Scientist: What surface does this minibinder cover on its target, the protein-export protein SecB from Moorella?

Colleague: Mainly a helix, an adjoining loop and part of a strand, where hydrophobic side chains lie beside arginines. The structures and binding outcomes here are all computed, not measured.

Scientist: The target sequence is: MIDKSIESHLIFRGYKVLHLSYKLNQNFKSQKNKSIPLDFKVRTESTVDETNNEITVDLFCNIFEESPEKDNPFHLEVNLRGWFKTNSTVEKNELYRYAEINAPAILFPFLRTVVSSITMAANVPPVILPLVNINRLNELQKQ

The starting binder, 63 residues long, is: NSSLSKAEITLILLIILLTKMVIDKINFKKGKLDLSKEEYIESKKNMKIAAKYFIEKYKEETQ

The predicted pose of the binder on its target:
């Protein structure tokens, strides 16, 4: 089987969770017949190492961020770092485009998987982050 | 702390990812995703990259 990712200019090297924080709201009052809208934010930071053709992406995810105005069932923070490498034929402007656009989009499915796994293990209703264009979402969540 | 324990965790992550891909397809067909068709196709490619990563990791961990 030929893997198209082997032929691409952007190679995913792996990820790690850098930070994980889960806090149950023990005073949360569930209301029957009412679902709770998912409240989440994801911020992206990319770093380029031009010398080694390496890209690092950090995703900072906050779910049900604590607020005096909101009564949420729990608060979850996940900070995820992914590592990428390009081949030596990639031009500098392409390297930055990969870092800002393609690499965060590749890393986002891993964040979705981690969030689902954590909420399942915490025995709360599982959270499935919606499939979205992460770059558009990041732009909308800026101030 | 065995390699089998790591492989089992990797397999669980893969199953979670694949299950979400099915849900994403259903939601896209229902018009519930804020994605153009082109954006969904690109997102599906990225999900396949993640799936392949877990598959290769599982293979390594079971040897």
């Amino acid at each position: 089987m030929i893997d198209k990712s082997i032929e691409s200019h952007l190679i995913f090297r792996g990820y790690k969770v850098l930070h994980l924080s889960y806090k149950l709201n023990q005073n949360f009052k569930s209301q029957k017949n009412k679902s709770i809208p998912l409240d989440f934010k994801v911020r992206t930071e990319s770093t380029v190492d031009e010398t080694n053709n390496e890209i690092t992406v950090d995703l900072f995810c906050n779910i049900f961020e604590e607020s005096p105005e909101k009564d949420n069932p729990f608060h979850l923070e996940v900070n995820l770092r992914g590592w990428f490498k390009t081949n030596s034929t990639v031009e500098k402007n392409e390297l930055y485009r990969y870092a800002e656009i393609n690499a965060p989009a590749i890393l986002f499915p891993f964040l979705r998987t981690v969030v689902s796994s954590i909420t399942m293990a915490a025995n709360v209703p599982p959270v499935i982050l919606p499939l979205v264009n992460i770059n558009r979402l990041n732009e909308l969540q800026k101030q | 702390n065995s390699s089998l324990s790591k492989a089992e965790i990797t397999l669980i992550l893969l199953i979670i990812l694949l299950t979400k891909m099915v849900i994403d397809k259903i939601n896209f067909k229902k018009g519930k995703l804020d994605l153009s068709k082109e954006e969904y196709i690109e997102s599906k490619k990225n999900m396949k990259i993640a799936a392949k990563y877990f598959i290769e990791k599982y293979k390594e961990e079971t040897q």

Binder S43, in helix 2, rests against target L131. Would S to A at position 43 hurt binding?

Colleague: No, it should help, actually, and this variant becomes the incumbent, the design we build on. Alanine keeps the contact, and its methyl probably suits leucine better than a polar hydroxyl does.

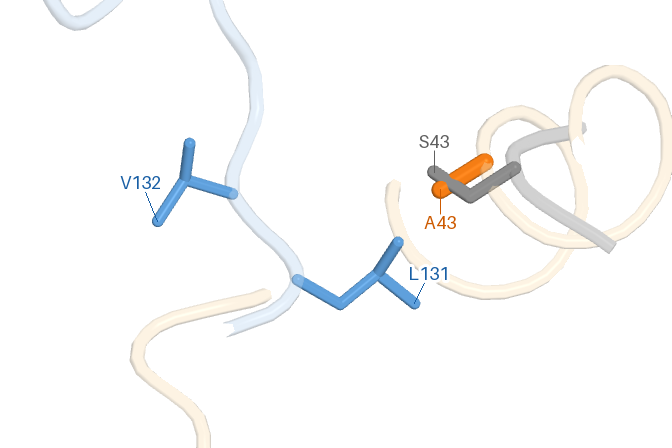
S to A at position 43 near target L131 and V132, with the old side chain gray, the new orange and target residues blue. Here and below, any dashes link polar atoms that lie close in one sampled model; only those that persist from model to model count as bonds in the text.

Scientist: In helix 1, binder I23 grazes target I128, while binder D24 salt-bridges target R112 and touches L131. What happens with I to V at position 23 plus D to Y at position 24?

Colleague: Binding likely drops sharply, and no reliable pose emerges. Losing the salt bridge is a plausible cause, though this pair doesn't separate the substitutions.

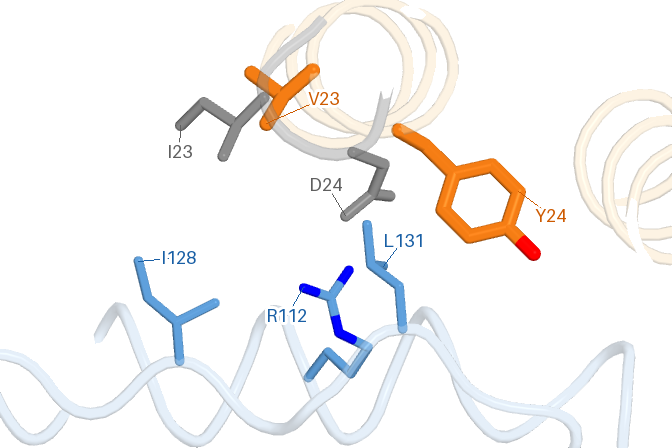
I to V at position 23 and D to Y at position 24, with target R112, I128 and L131.

Scientist: In helix 2, binder I41 has no lasting contact and E42 brushes target N102. How would I to G at position 41 plus E to D at position 42 change the interaction?

Colleague: It would likely weaken it greatly, leaving the placement uncertain. Contacts don't explain that, but glycine and aspartate may both destabilize the helix.

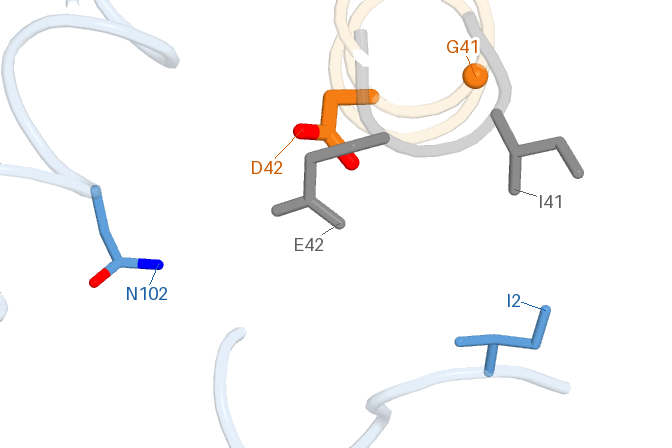
I to G at position 41 and E to D at position 42, overlaid on the earlier pose, with target I2 and N102.

Scientist: Binder K20, in helix 1, touches target R112 and I128, hydrogen-bonding to S116 and the R112 backbone. Binder M47, in helix 2, meets target P109 and L131. Say whether K to Y at position 20 plus M to Q at position 47 raises binding.

Colleague: It does in the prediction, and both carry forward. Tyrosine lies against target R112, S116 and I128, still bonding to S116, while glutamine keeps methionine's partners. Removing a positive charge beside arginine may help, but neither substitution earns sole credit.

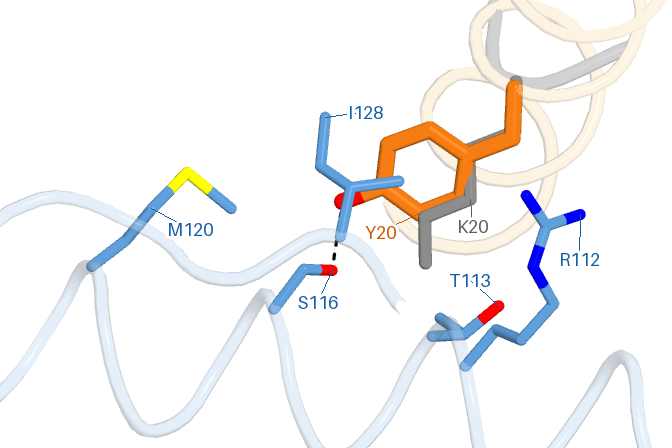
K to Y at position 20, with target R112, T113, S116, M120 and I128.

Scientist: Binder Y53, in helix 2, nestles against target F12, G14 and F110. Would Y to D at position 53 hurt?

Colleague: Yes, it's predicted to hurt badly, with no dependable pose. A small charged group probably cannot replace a ring in that aromatic patch.

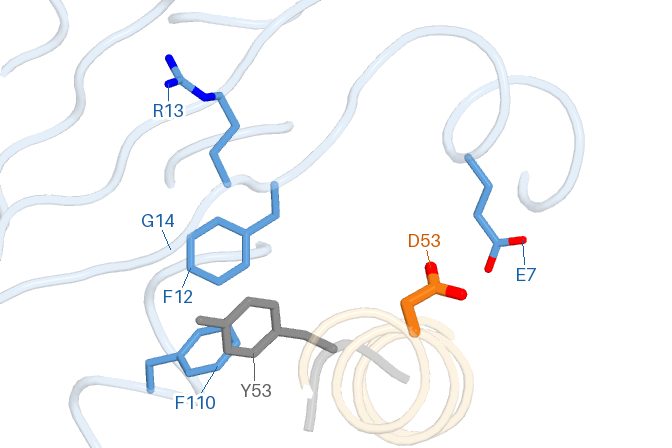
Y to D at position 53, overlaid on the earlier pose, with target E7, F12, R13, G14 and F110.

Scientist: Binder T19, in helix 1, makes no consistent target contact. What happens with T to R at position 19?

Colleague: Binding likely goes up, giving a new incumbent. Arginine makes no consistent contact either, but binder I16 now reaches target M120, and binder Q47 hydrogen-bonds to target R112. The benefit seems indirect.

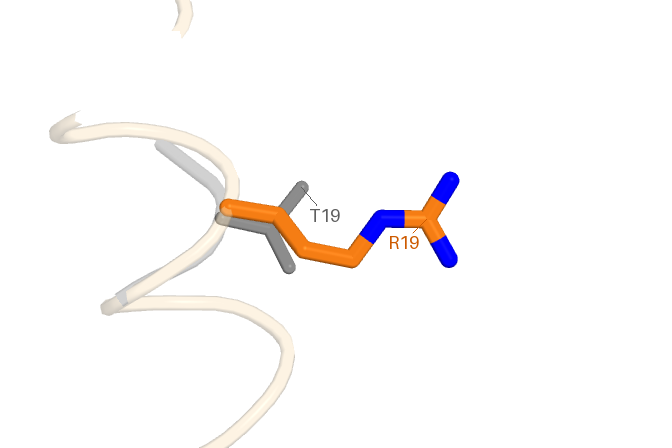
T to R at position 19, with no target residue near enough to draw.

Scientist: Binder E39, in helix 2, hydrogen-bonds to target N133 and salt-bridges R136. Binder Y53 still covers the aromatic patch. How would E to K at position 39 plus Y to N at position 53 change the interaction?

Colleague: It's expected to weaken it severely. No trustworthy pose remains. Lysine may repel target R136, and asparagine lacks the ring; either could be responsible.

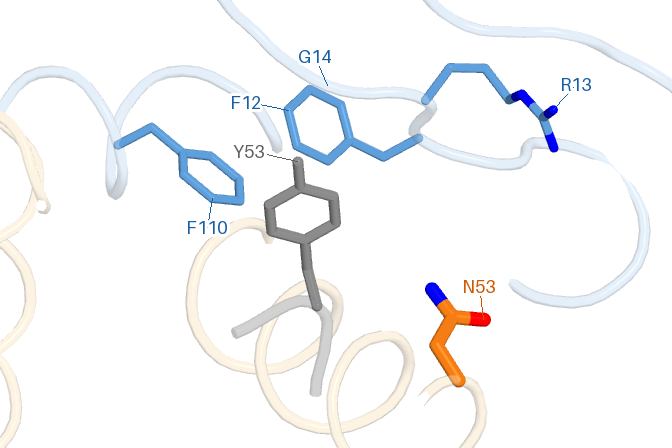
Y to N at position 53, overlaid on the earlier pose, with target F12, R13, G14 and F110.

Scientist: Binder Q47 touches target P109 and L131 and hydrogen-bonds to R112. Say whether Q to K at position 47 raises binding.

Colleague: It doesn't; predicted binding falls steeply. Lysine keeps target P109 but loses L131 and the hydrogen bond. Its positive charge now sits near R112, which probably repels it.

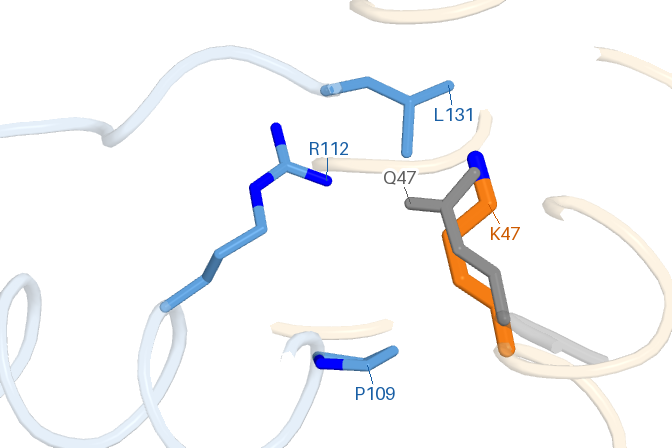
Q to K at position 47, with target P109, R112 and L131.

Scientist: D34, in the binder's loop, holds target R136 through a salt bridge and a backbone hydrogen bond. Would D to K at position 34 hurt?

Colleague: Yes, it's predicted to hurt. Lysine finds no stable partner, and binder Q47 loses its bond to target R112. Reversing the charge probably pushes the loop away from R136.

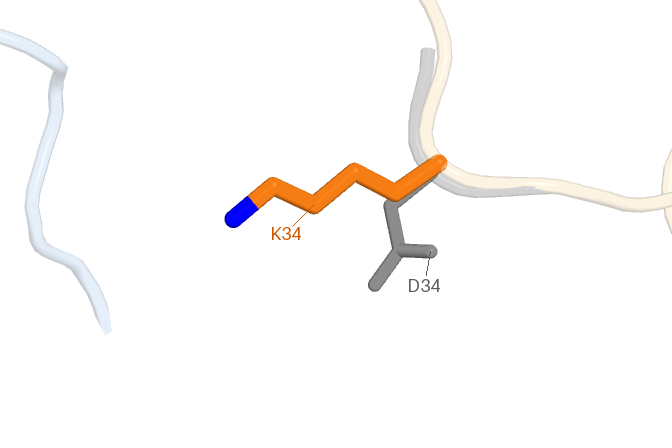
D to K at position 34, with the old binder overlaid on the new pose and no target residue near enough to draw.

Scientist: Back to binder Q47, which meets target P109, L131 and R112. What happens with Q to I at position 47?

Colleague: Binding likely goes far down, with no convincing pose. Isoleucine's side chain cannot hydrogen-bond, and its branching may fit poorly where the more flexible methionine and glutamine both sit.

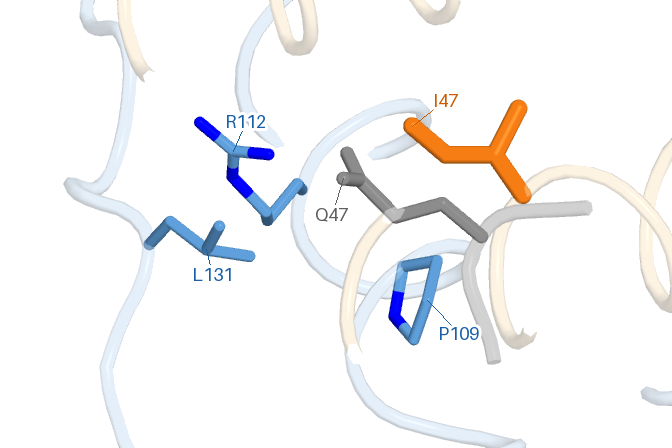
Q to I at position 47, overlaid on the earlier pose, with target P109, R112 and L131.

Scientist: Binder L17, in helix 1, skims target P109 and T113. Binder Y20 touches target R112 and I128 and bonds to S116. How would L to K at position 17 plus Y to F at position 20 change the interaction?

Colleague: It would weaken it considerably, as modelled. Lysine has no lasting contact, while phenylalanine keeps tyrosine's neighbors and adds target T113, without the hydrogen bond. A new charge near the interface could be the cost, but the effects aren't separated.

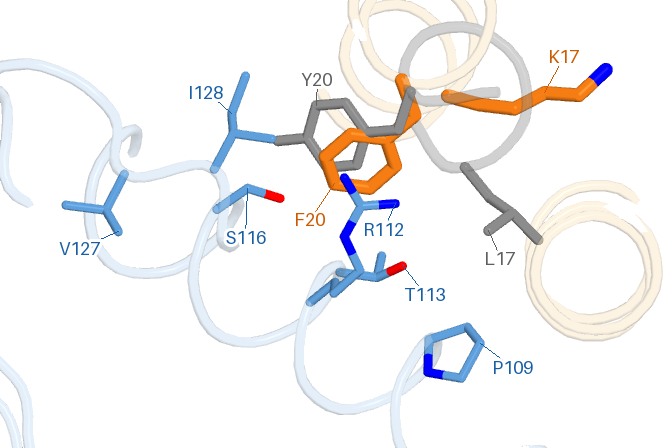
L to K at position 17 and Y to F at position 20, with target P109, R112, T113, S116, V127 and I128.

Scientist: Binder N46, in helix 2, leans on target A105 and I106. Say whether N to H at position 46 raises binding.

Colleague: It doesn't; predicted binding is about flat, so the incumbent stays. Histidine adds target I6 and a hydrogen bond to N102. However, binder I16 loses target M120, and binder Q47 loses target P109 and its R112 bond, so gains and losses may cancel.

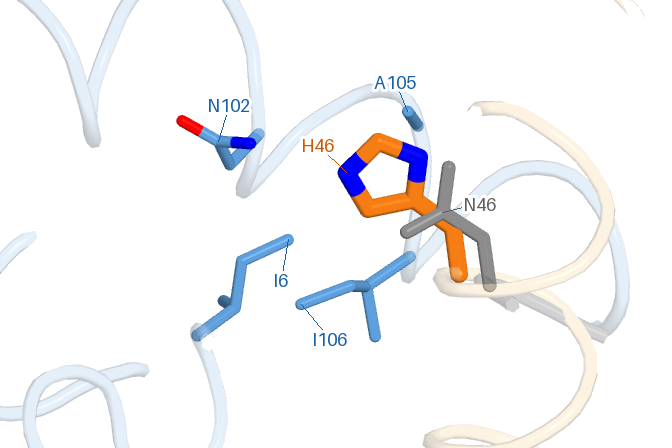
N to H at position 46, with target I6, N102, A105 and I106.

Scientist: Binder D24 pairs with target R112 and touches L131. Would D to Y at position 24 hurt on its own?

Colleague: Yes, it's predicted to hurt a great deal. The salt bridge disappears, tyrosine only grazes target L131, and the binder shifts, taking its Y20 off target S116. The aspartate probably anchors helix 1.

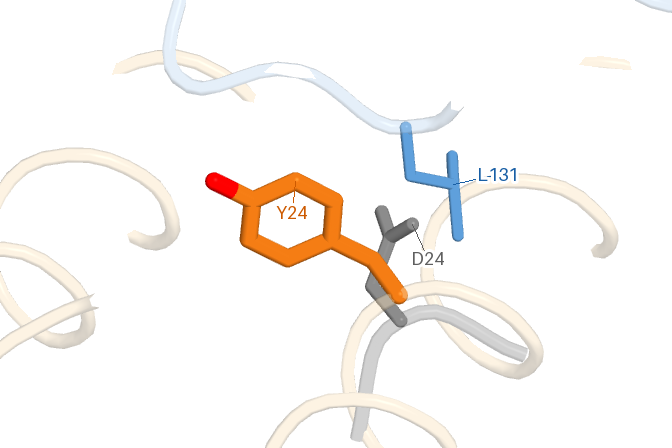
D to Y at position 24, with target L131 and the old binder overlaid on the new pose.

Scientist: L33, in the binder's loop, rests on target L131, and binder Y53 lies against target F12, G14 and F110. What happens with L to K at position 33 plus Y to E at position 53?

Colleague: Predicted binding plunges, and the binder has no clear placement. Both substitutions put a charge where there was hydrophobic contact. Losing the ring may be enough, as with aspartate at 53, but the lysine's share is unknown.

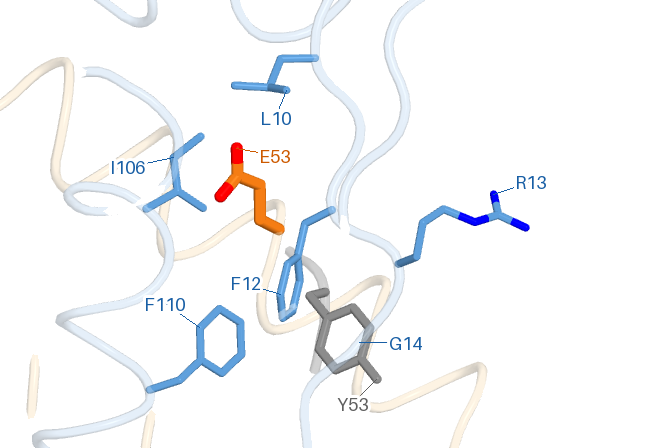
Y to E at position 53, overlaid on the earlier pose, with target L10, F12, R13, G14, I106 and F110.

Scientist: Binder D24 still salt-bridges target R112 and touches L131. How would D to E at position 24 change the interaction?

Colleague: It's predicted to weaken it greatly. Glutamate keeps both contacts, so they don't explain it. Elsewhere, binder L33 loses target L131 and binder A50 loses target P109, suggesting that the extra length disturbs the fit.

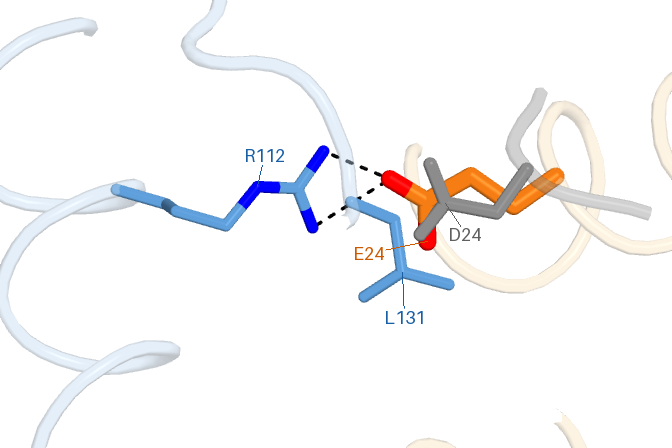
D to E at position 24, with target R112 and L131.

Scientist: Binder Y20 sits against target R112, S116 and I128, hydrogen-bonding to S116. Say whether Y to L at position 20 raises binding.

Colleague: It does, as modelled, and this variant becomes the incumbent. Leucine keeps target R112 and I128 but gives up S116, so that hydrogen bond seems dispensable. No new contact explains the gain; a smaller, uncharged side chain may simply fit better.

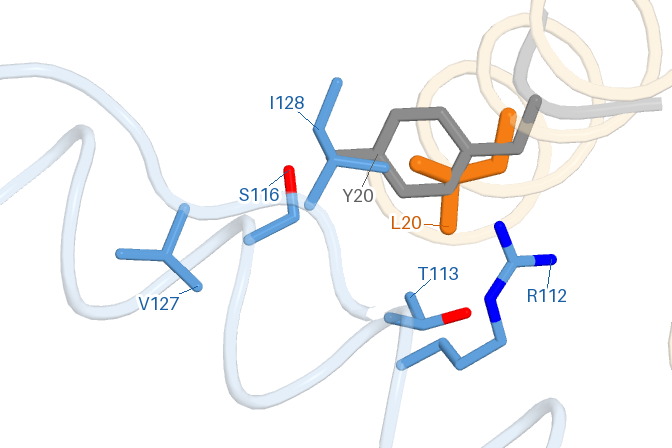
Y to L at position 20, with target R112, T113, S116, V127 and I128.

Scientist: Binder L20 now meets target R112 and I128, and binder N46 touches target A105 and I106. Would L to R at position 20 plus N to I at position 46 hurt?

Colleague: Yes, it's predicted to hurt severely. Arginine keeps leucine's partners but brings a positive charge beside target R112. Isoleucine adds target P109, while binder L35 loses target V132 and N133, and binder I49 loses target E7. Repulsion is a plausible cause, though isoleucine may contribute.

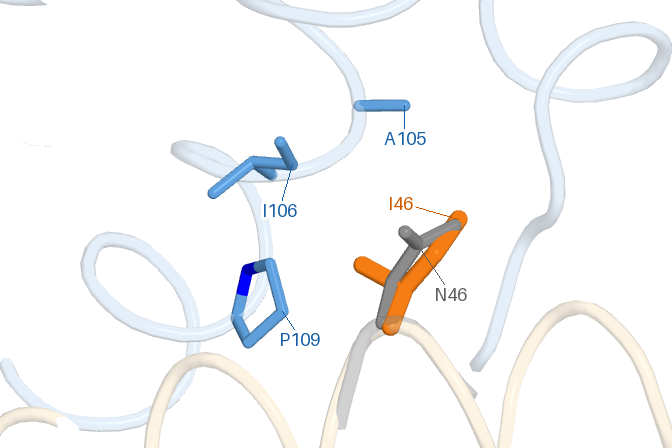
N to I at position 46, with target A105, I106 and P109.

Scientist: Which design comes out best overall?

Colleague: The incumbent, predicted to bind far better than the start. It carries T to R at position 19, K to L at position 20, S to A at position 43 and M to Q at position 47.

Its sequence is: NSSLSKAEITLILLIILLRLMVIDKINFKKGKLDLSKEEYIEAKKNQKIAAKYFIEKYKEETQ

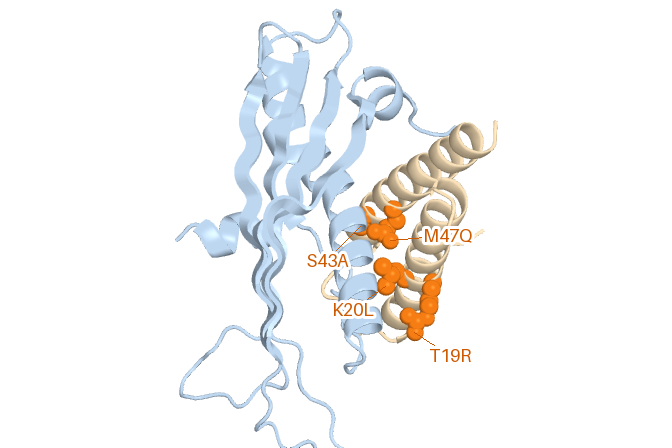
The whole final complex, with the target pale blue, the binder pale orange and the side chains that differ from the start as orange spheres.

Scientist: So what does this target want from a binder?

Colleague: The predictions favor acidic side chains facing its arginines: binder D24 at target R112, where even glutamate fares poorly, and binder D34 and E39 at target R136. They favor keeping the ring of binder Y53 on target F12, G14 and F110, with leucine at binder position 20 against target R112 and I128, and alanine at binder position 43 against target L131. At binder position 47, a flexible, neutral glutamine both packs and hydrogen-bonds, while binder R19 seems to help indirectly.

They argue against positive charges near target R112 or R136, extra bulk at binder position 24, isoleucine at 47 and smaller polar replacements at 53. Less certainly, they also warn against substitutions that loosen the binder's helix 2.